A minibinder against a polymer-forming cytoskeletal protein

The target is a polymer-forming cytoskeletal protein from Heyndrickxia, or possibly one domain of it: MEVSGSAKFLDDVLAENLHVSGNAKFGGKVKGTEILLEGNVSVAGDCEAEEINIHGTVKMEGELNAEKIEMNPLWRCFIREMGGQQITVKKVNSISSWLKPFTPTGLTVDSIEGDDIVLEMTTAKVVRGARVKIGPKCEINLVEYKDTFEKDSSAVVKEYRKI

The starting design is a minibinder of 78 residues: NHHRIYFELDFDDGERIVLNLNVPESELAKVRRELSEIRIIVNGAQQDFRENGASPEKQKKTLDPYKEYLRSKQAKYQ

Predicted structure:
């Protein structure tokens, strides 16, 4: 399933492969095997896949769950909860970083749970994982880790504990 | 060798920026990627401003650097 331009979906969307290049509003659940979001996307229901790649801006009111999540915020992103095995939120090393001295680019999320978690530009209440790496421009209230925890010197982590 | 890229982007203040770029093949992938990202950023920011009621001054301060960058591309790739 490929979406180009602007589209609005009132009901649940089930697609083995979903590629959005543009603007999309999903009023229900989104479920797939591989989901690629390149643009400005909102999902009112839960979003579930094996692999999700996000390059742009998202607002997800439900839970985002996949085995692998890769996310490159280009503007303000909001996700209620994230879960997966591998979760990566990273700054795009493109010319957009040069253009954004005053832009609020990043992810705001209540909780992230996973195995391997690598975050940049993320504000979260709780991050829980086995191997947790907190990079630049992060503000995390609590990190709980099973195996390892690392943080960039510029990152703000209010509390952390091994579990 | 060179390739023609046509690009246009509408801004909520009514301005439309139109580019017709003559891009060397060695720079083609980079220029396409940059233009795609600028479209995503501008579309995302303008949607955010519409939803949150951003002032015209805040909108202009945020978007003018992208407009200026796009205009500089037209000058660079004549």
């Amino acid at each position: 399933m490929e979406v180009s331009g602007s589209a609005k979906f009132l009901d649940d969307v089930l697609a083995e492969n979903l590629h959005v290049s543009g603007n999309a509003k999903f009023g229900g659940k989104v479920k797939g095997t591989e989901i690629l979001l390149e643009g400005n996307v909102s999902v009112a229901g839960d979003c579930e896949a094996e692999e999700i790649n996000i390059h742009g801006t998202v607002k997800m009111e439900g839970e985002l769950n996949a085995e692998k999540i890769e996310m490159n915020p280009l503007w303000r992103c909001f996700i209620r909860e994230m879960g997966g095995q591998q979760i990566t939120v990273k700054k795009v090393n493109s010319i957009s970083s040069w253009l954004k001295p005053f832009t609020p680019t990043g992810l705001t999320v209540d909780s992230i749970e996973g195995d391997d978690i690598v975050l940049e530009m993320t504000t979260a209440k709780v991050v829980r994982g086995a191997r947790v790496k907190i990079g630049p421009k992060c503000e995390i209230n609590l990190v709980e880790y099973k195996d390892t925890f690392e943080k960039d010197s510029s990152a703000v982590v209010k509390e952390y504990r091994k579990i | 060798n060179h390739h023609r890229i046509y690009f246009e982007l509408d801004f909520d203040d009514g301005e439309r920026i139109v580019l017709n770029l003559n891009v060397p093949e060695s720079e083609l992938a980079k220029v396409r990627r940059e233009l795609s990202e600028i479209r995503i950023i501008v579309n995302g920011a303008q949607q955010d401003f519409r939803e949150n009621g951003a002032s015209p001054e805040k909108q202009k301060k945020t978007l003018d650097p992208y407009k200026e960058y796009l205009r500089s591309k037209q000058a660079k790739y004549q």

The site spans strands and loops of the target. The strands supply Gly39, Asn40, His55 and Arg76, while the loops supply Leu74, Trp75 and a largely hydrophobic stretch from Val92 to Thr103. The binder's first helix lies across target Leu74 and Trp75, and its second helix reaches Trp98 and Leu99.

All structures and binding effects described here are computed, not measured. Each candidate carries a mutation in the binder and is compared with the parent, the best design up to that point.

Given the mutation of glutamate 37 to phenylalanine, binding is expected to diminish. In the first helix, the glutamate hydrogen bonds to target His55 and Ser94 and rests against His55 and Leu74. The phenyl ring meets target Leu74, Val92 and Ile95, and binder Pro65 gains contact with target Phe102, but these nonpolar contacts apparently do not repay the lost hydrogen bonds.

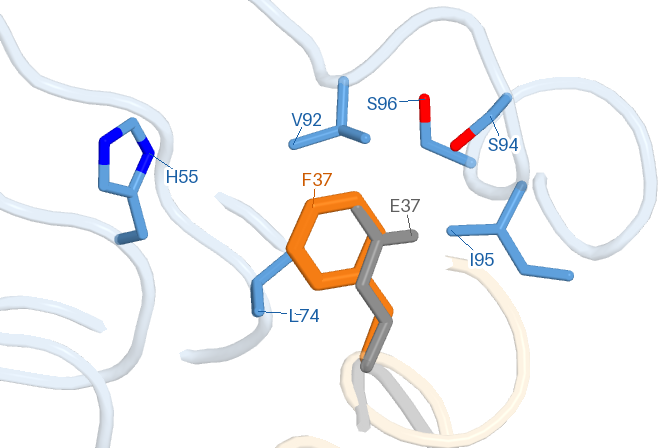
Glutamate 37 to phenylalanine near target His55, Leu74 and Ser94, with the old side chain gray, the new one orange and target residues blue. Here and below, any dashes link polar atoms that lie close in one sampled model; the discussion ignores those that don't recur across predictions.

Change glutamate 37 to leucine and the prediction is a decline in binding. Leucine touches target Leu74 and Ile95 but has no polar group to offer His55 or Ser94. Since a smaller hydrophobic residue also falls short, lost polar pairing is a likelier cause than ring bulk alone.

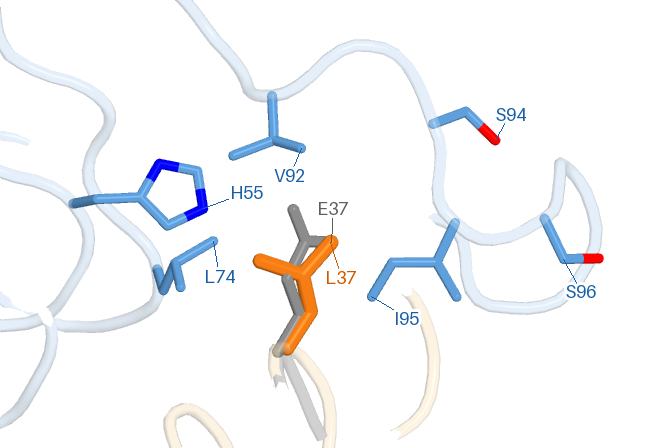
Glutamate 37 to leucine, with target His55, Leu74, Ser94 and Ile95.

Once tyrosine 69 is changed to phenylalanine, predicted affinity stays about the same. Either ring, projecting from the second helix, lies against target Trp98 and Leu99. Phenylalanine trades target Ile95 for Ser96, and binder Pro65 again reaches target Phe102. The hydroxyl seems dispensable, but with no gain the parent keeps its tyrosine.

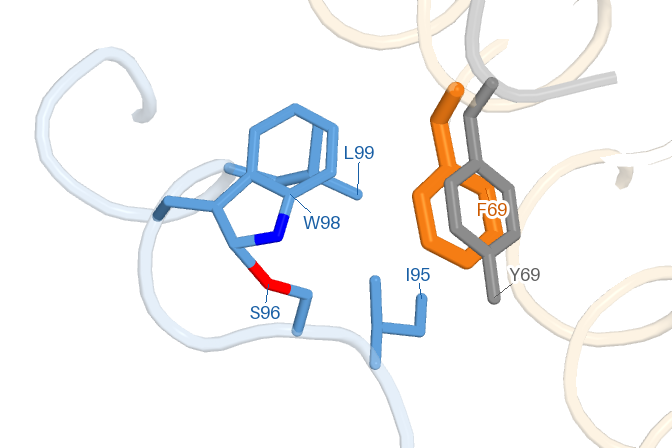
Tyrosine 69 to phenylalanine, beside target Ile95, Ser96, Trp98 and Leu99.

Mutating glycine 44 to alanine likely makes the design a tighter binder than its parent. Glycine, in the first helix, only grazes target Asn40 and Trp75, whereas alanine settles against Trp75. The added methyl group plausibly fills a small gap beside the indole ring, and alanine also favors a helix more than glycine does. This candidate becomes the parent.

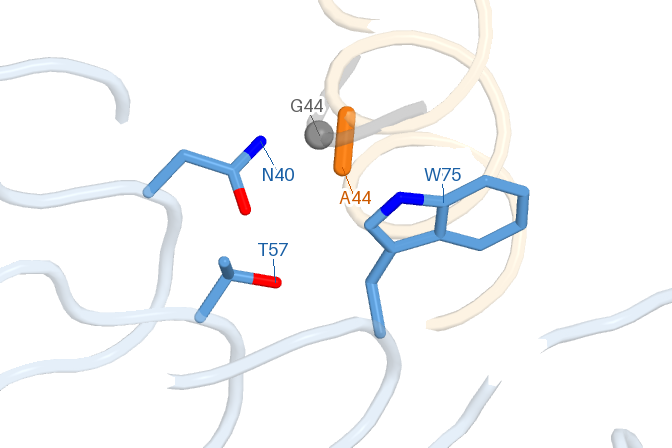
Glycine 44 to alanine, with target Asn40, Thr57 and Trp75.

Judged against this new parent, tyrosine 66 to phenylalanine confers no appreciable change in computed binding. The tyrosine, in the second helix, contacts target Leu99 and hydrogen bonds to Thr103. Phenylalanine keeps only the Leu99 contact, which suggests that the hydrogen bond adds little on balance. The mutation is not carried forward.

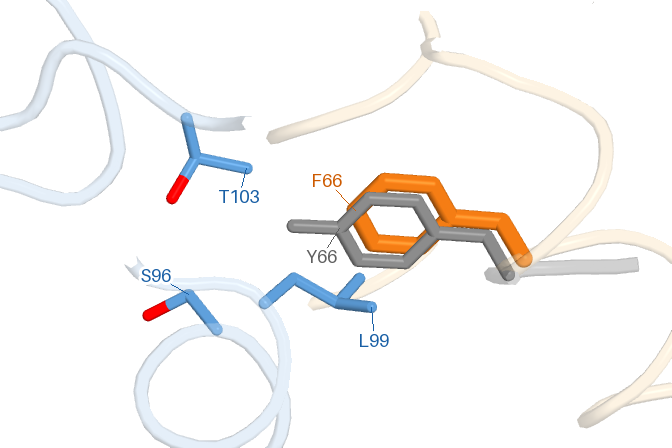
Tyrosine 66 to phenylalanine, near target Ser96, Leu99 and Thr103.

Lysine 61 to alanine, set against the parent, is a tie in predicted binding. The long lysine side chain extends from the second helix to target Phe102, while alanine makes no lasting contact with the target. That interaction appears to be worth little, and the parent stands.

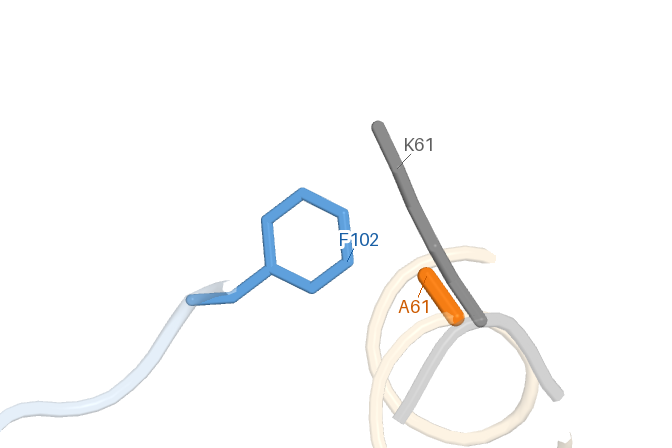
Lysine 61 to alanine, shown with target Phe102.

Given glutamate 37 to tyrosine, the expected result is weaker binding. In this parent the glutamate hydrogen bonds to target His55 and touches Leu74. Tyrosine lies against Leu74, Val92 and Ile95, as phenylalanine does, and its hydroxyl does not recover the bond to His55. The loss of that partner is common to all three replacements and may explain them.

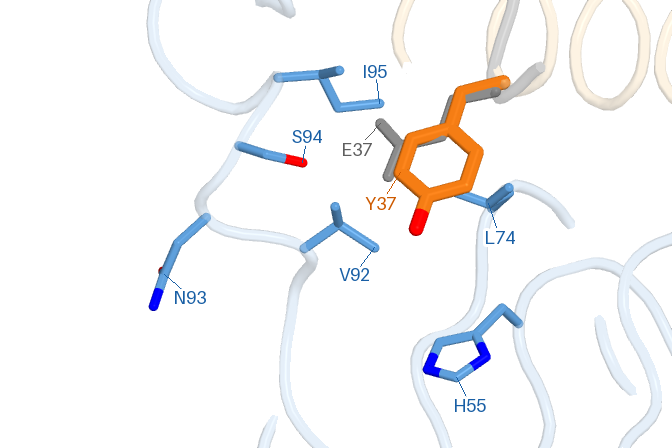
Glutamate 37 to tyrosine, among target His55, Leu74, Val92 and Ile95.

Introduce the mutation isoleucine 41 to leucine and modelled binding declines. From the first helix, isoleucine contacts both Leu74 and Trp75 of the target, whereas leucine retains only Trp75. The two side chains are isomers of similar hydrophobicity, so shape is the probable cause: branching close to the backbone seems to place isoleucine against Leu74.

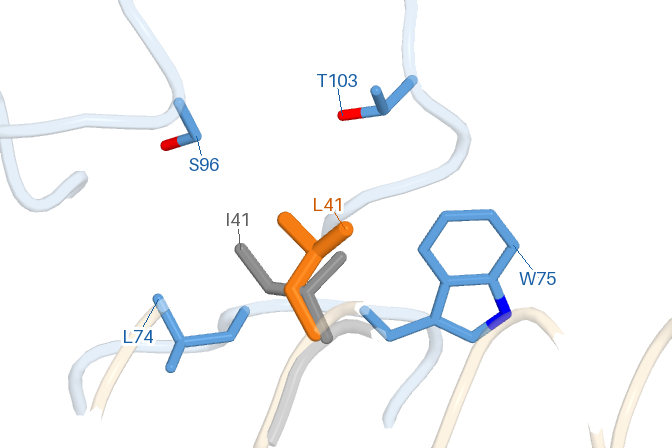
Isoleucine 41 to leucine, with target Leu74, Trp75 and Thr103.

Once lysine 61 is mutated to glutamate, computed affinity is essentially unchanged. Where lysine leans on target Phe102, glutamate only brushes it. Neither shortening this side chain nor reversing its charge shifts the outcome, so the position looks peripheral. The lysine stays.

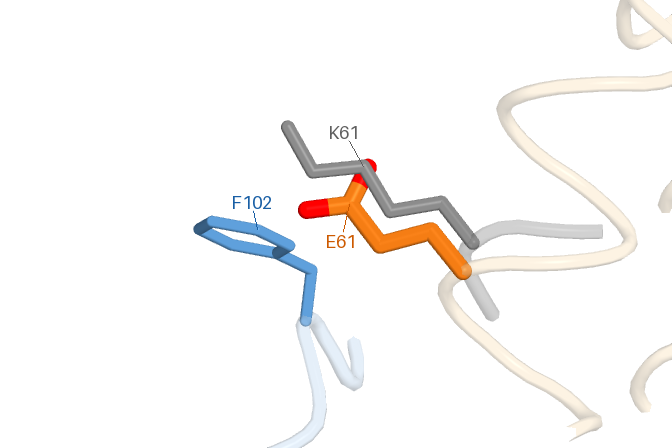
Lysine 61 to glutamate, beside target Phe102.

Alanine 44 to valine is predicted to make a far looser binder than the parent. Valine keeps the contact with target Trp75 and adds Asn40 and Thr57, and binder Phe49 now meets Trp75 too. However, binder Glu37 parts from target Leu74, and the backbone hydrogen bond between binder Ile40 and target Asn40 disappears. The space seemingly admits a methyl group, while a branched side chain wedges the helix out of position. Alanine is retained.

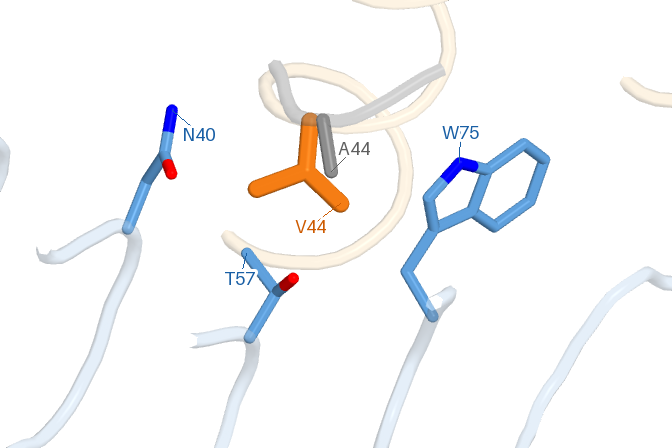
Alanine 44 to valine, among target Asn40, Thr57 and Trp75.

Judged against the parent, aspartate 48 to glutamate confers improved predicted binding. At this first-helix position both acids touch target Trp75, hydrogen bond to it and form a salt bridge with Arg76. Glutamate, longer by a methylene group, also lies along Arg76. Elsewhere, binder Ile38, Ile41 and Pro65 gain contact with target Leu99, Thr103 and Phe102 respectively, while binder Tyr69 leaves target Ile95. The extra reach may let the charges pair while both helices seat more comfortably. This candidate, carrying Ala44 and Glu48, becomes the parent.

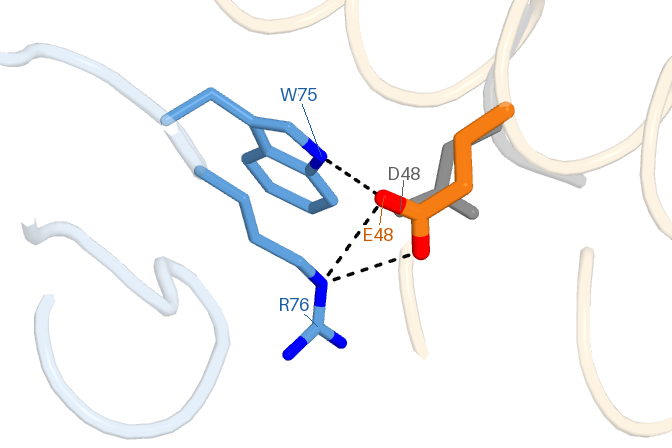
Aspartate 48 to glutamate, with target Trp75 and Arg76.

Between asparagine 43 to glutamine and the parent, neither has the advantage in modelled binding. Asparagine, in the first helix, scarcely reaches target Asn23 and Asn40, whereas the longer glutamine hydrogen bonds to Asn23. Such a bond may do little more than replace bonds to water. The mutation is not kept.

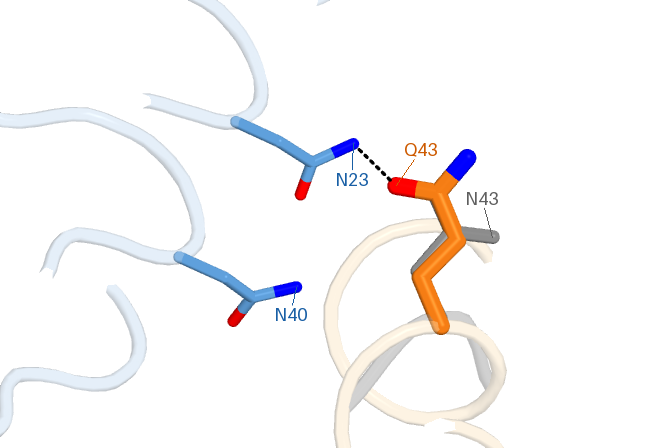
Asparagine 43 to glutamine, near target Asn23 and Asn40.

Given proline 65 to isoleucine, binding is expected to be much the same. Both residues meet target Phe102 from the second helix. With isoleucine, binder Lys61 and Thr62 also touch that ring, but binder Tyr66 loses its hydrogen bond to target Thr103. These changes may cancel, or each may simply be minor. The proline remains.

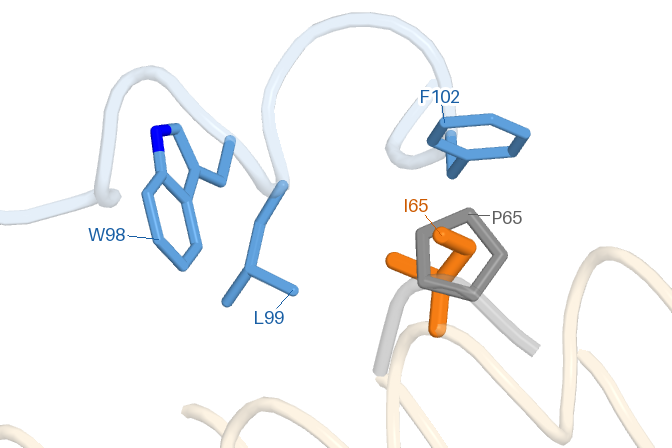
Proline 65 to isoleucine, with target Trp98, Leu99 and Phe102.

Change isoleucine 40 to glutamate and what follows is a fall in predicted binding. Either side chain, on the first helix, sits against target Gly39 and Leu74, but the candidate lacks the backbone hydrogen bond to target Asn40. That loss may contribute, as may the cost of drawing a carboxylate out of water onto a nonpolar patch.

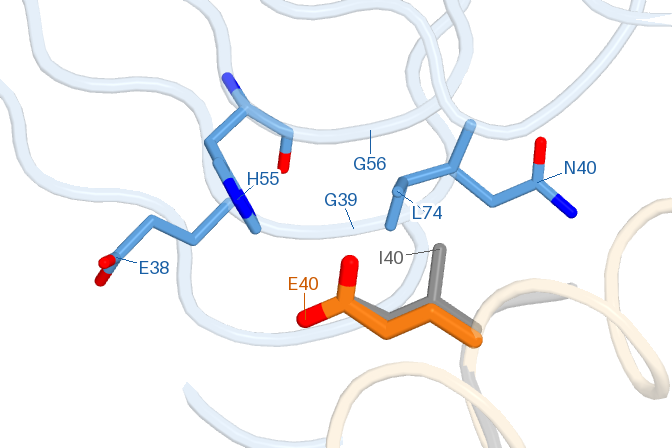
Isoleucine 40 to glutamate, near target Glu38, Gly39, Asn40 and Leu74.

Once isoleucine 17 is changed to valine, affinity is predicted to hold roughly level. The position lies in the binder's second strand, and neither residue keeps up any contact with the target. Trimming a carbon here appears harmless but brings no benefit, so the parent is unchanged.

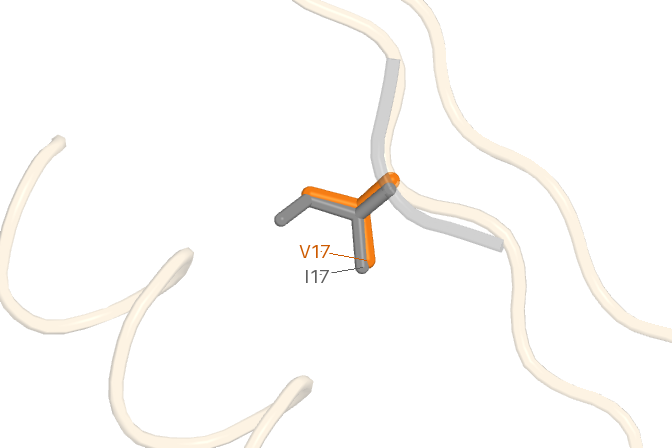
Isoleucine 17 to valine, with no target residue close enough to be drawn.

Glutamate 48 to glutamine likely makes the design a far weaker binder than its parent. Glutamine preserves both the contact and the hydrogen bond with target Trp75, but it loses the salt bridge to Arg76 and no longer lies against that residue. Because the two side chains are nearly the same size, the result points to the negative charge as the decisive feature.

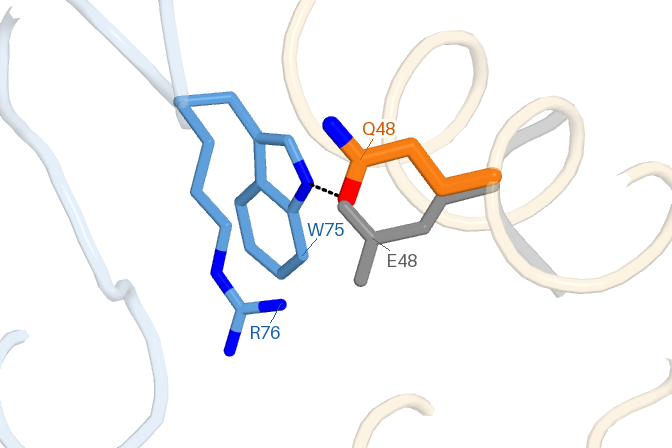
Glutamate 48 to glutamine, beside target Trp75 and Arg76.

The best design combines glycine 44 to alanine with aspartate 48 to glutamate. It is predicted to bind far better than the starting design, and its interface is modelled with confidence. Its sequence is: NHHRIYFELDFDDGERIVLNLNVPESELAKVRRELSEIRIIVNAAQQEFRENGASPEKQKKTLDPYKEYLRSKQAKYQ

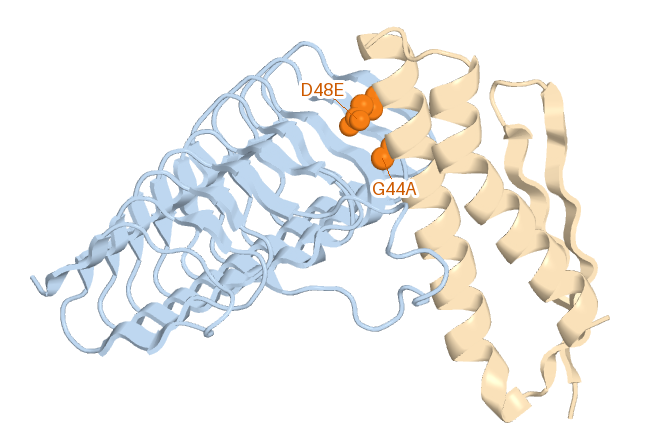
The final complex, with the target pale blue, the binder pale orange and the changed side chains, Ala44 and Glu48, as orange spheres.

The predictions favor a helix that covers target Leu74 and Trp75 with closely fitted nonpolar side chains and has a glutamate at each end of that patch. At binder position 37, glutamate hydrogen bonds to target His55 and, less consistently, Ser94, and it is preferred to leucine, phenylalanine or tyrosine. Position 48 calls for both length and negative charge opposite target Arg76, since aspartate does less well and glutamine far less well than glutamate. Between them, the favored binder residues are isoleucine at 40, isoleucine at 41 and alanine at 44. The choices to avoid there are an acid at 40, the differently branched leucine at 41, and glycine or especially the bulkier valine at 44.

The second helix, which covers target Trp98, Leu99 and Phe102, is more permissive in the predictions. Binder positions 66 and 69 each accept tyrosine or phenylalanine, 65 accepts proline or isoleucine, and 61 tolerates either charge or none. Across this site, added contacts alone do not raise predicted affinity, and they are a poor trade when they cost the polar pairings or the close fit of the first helix.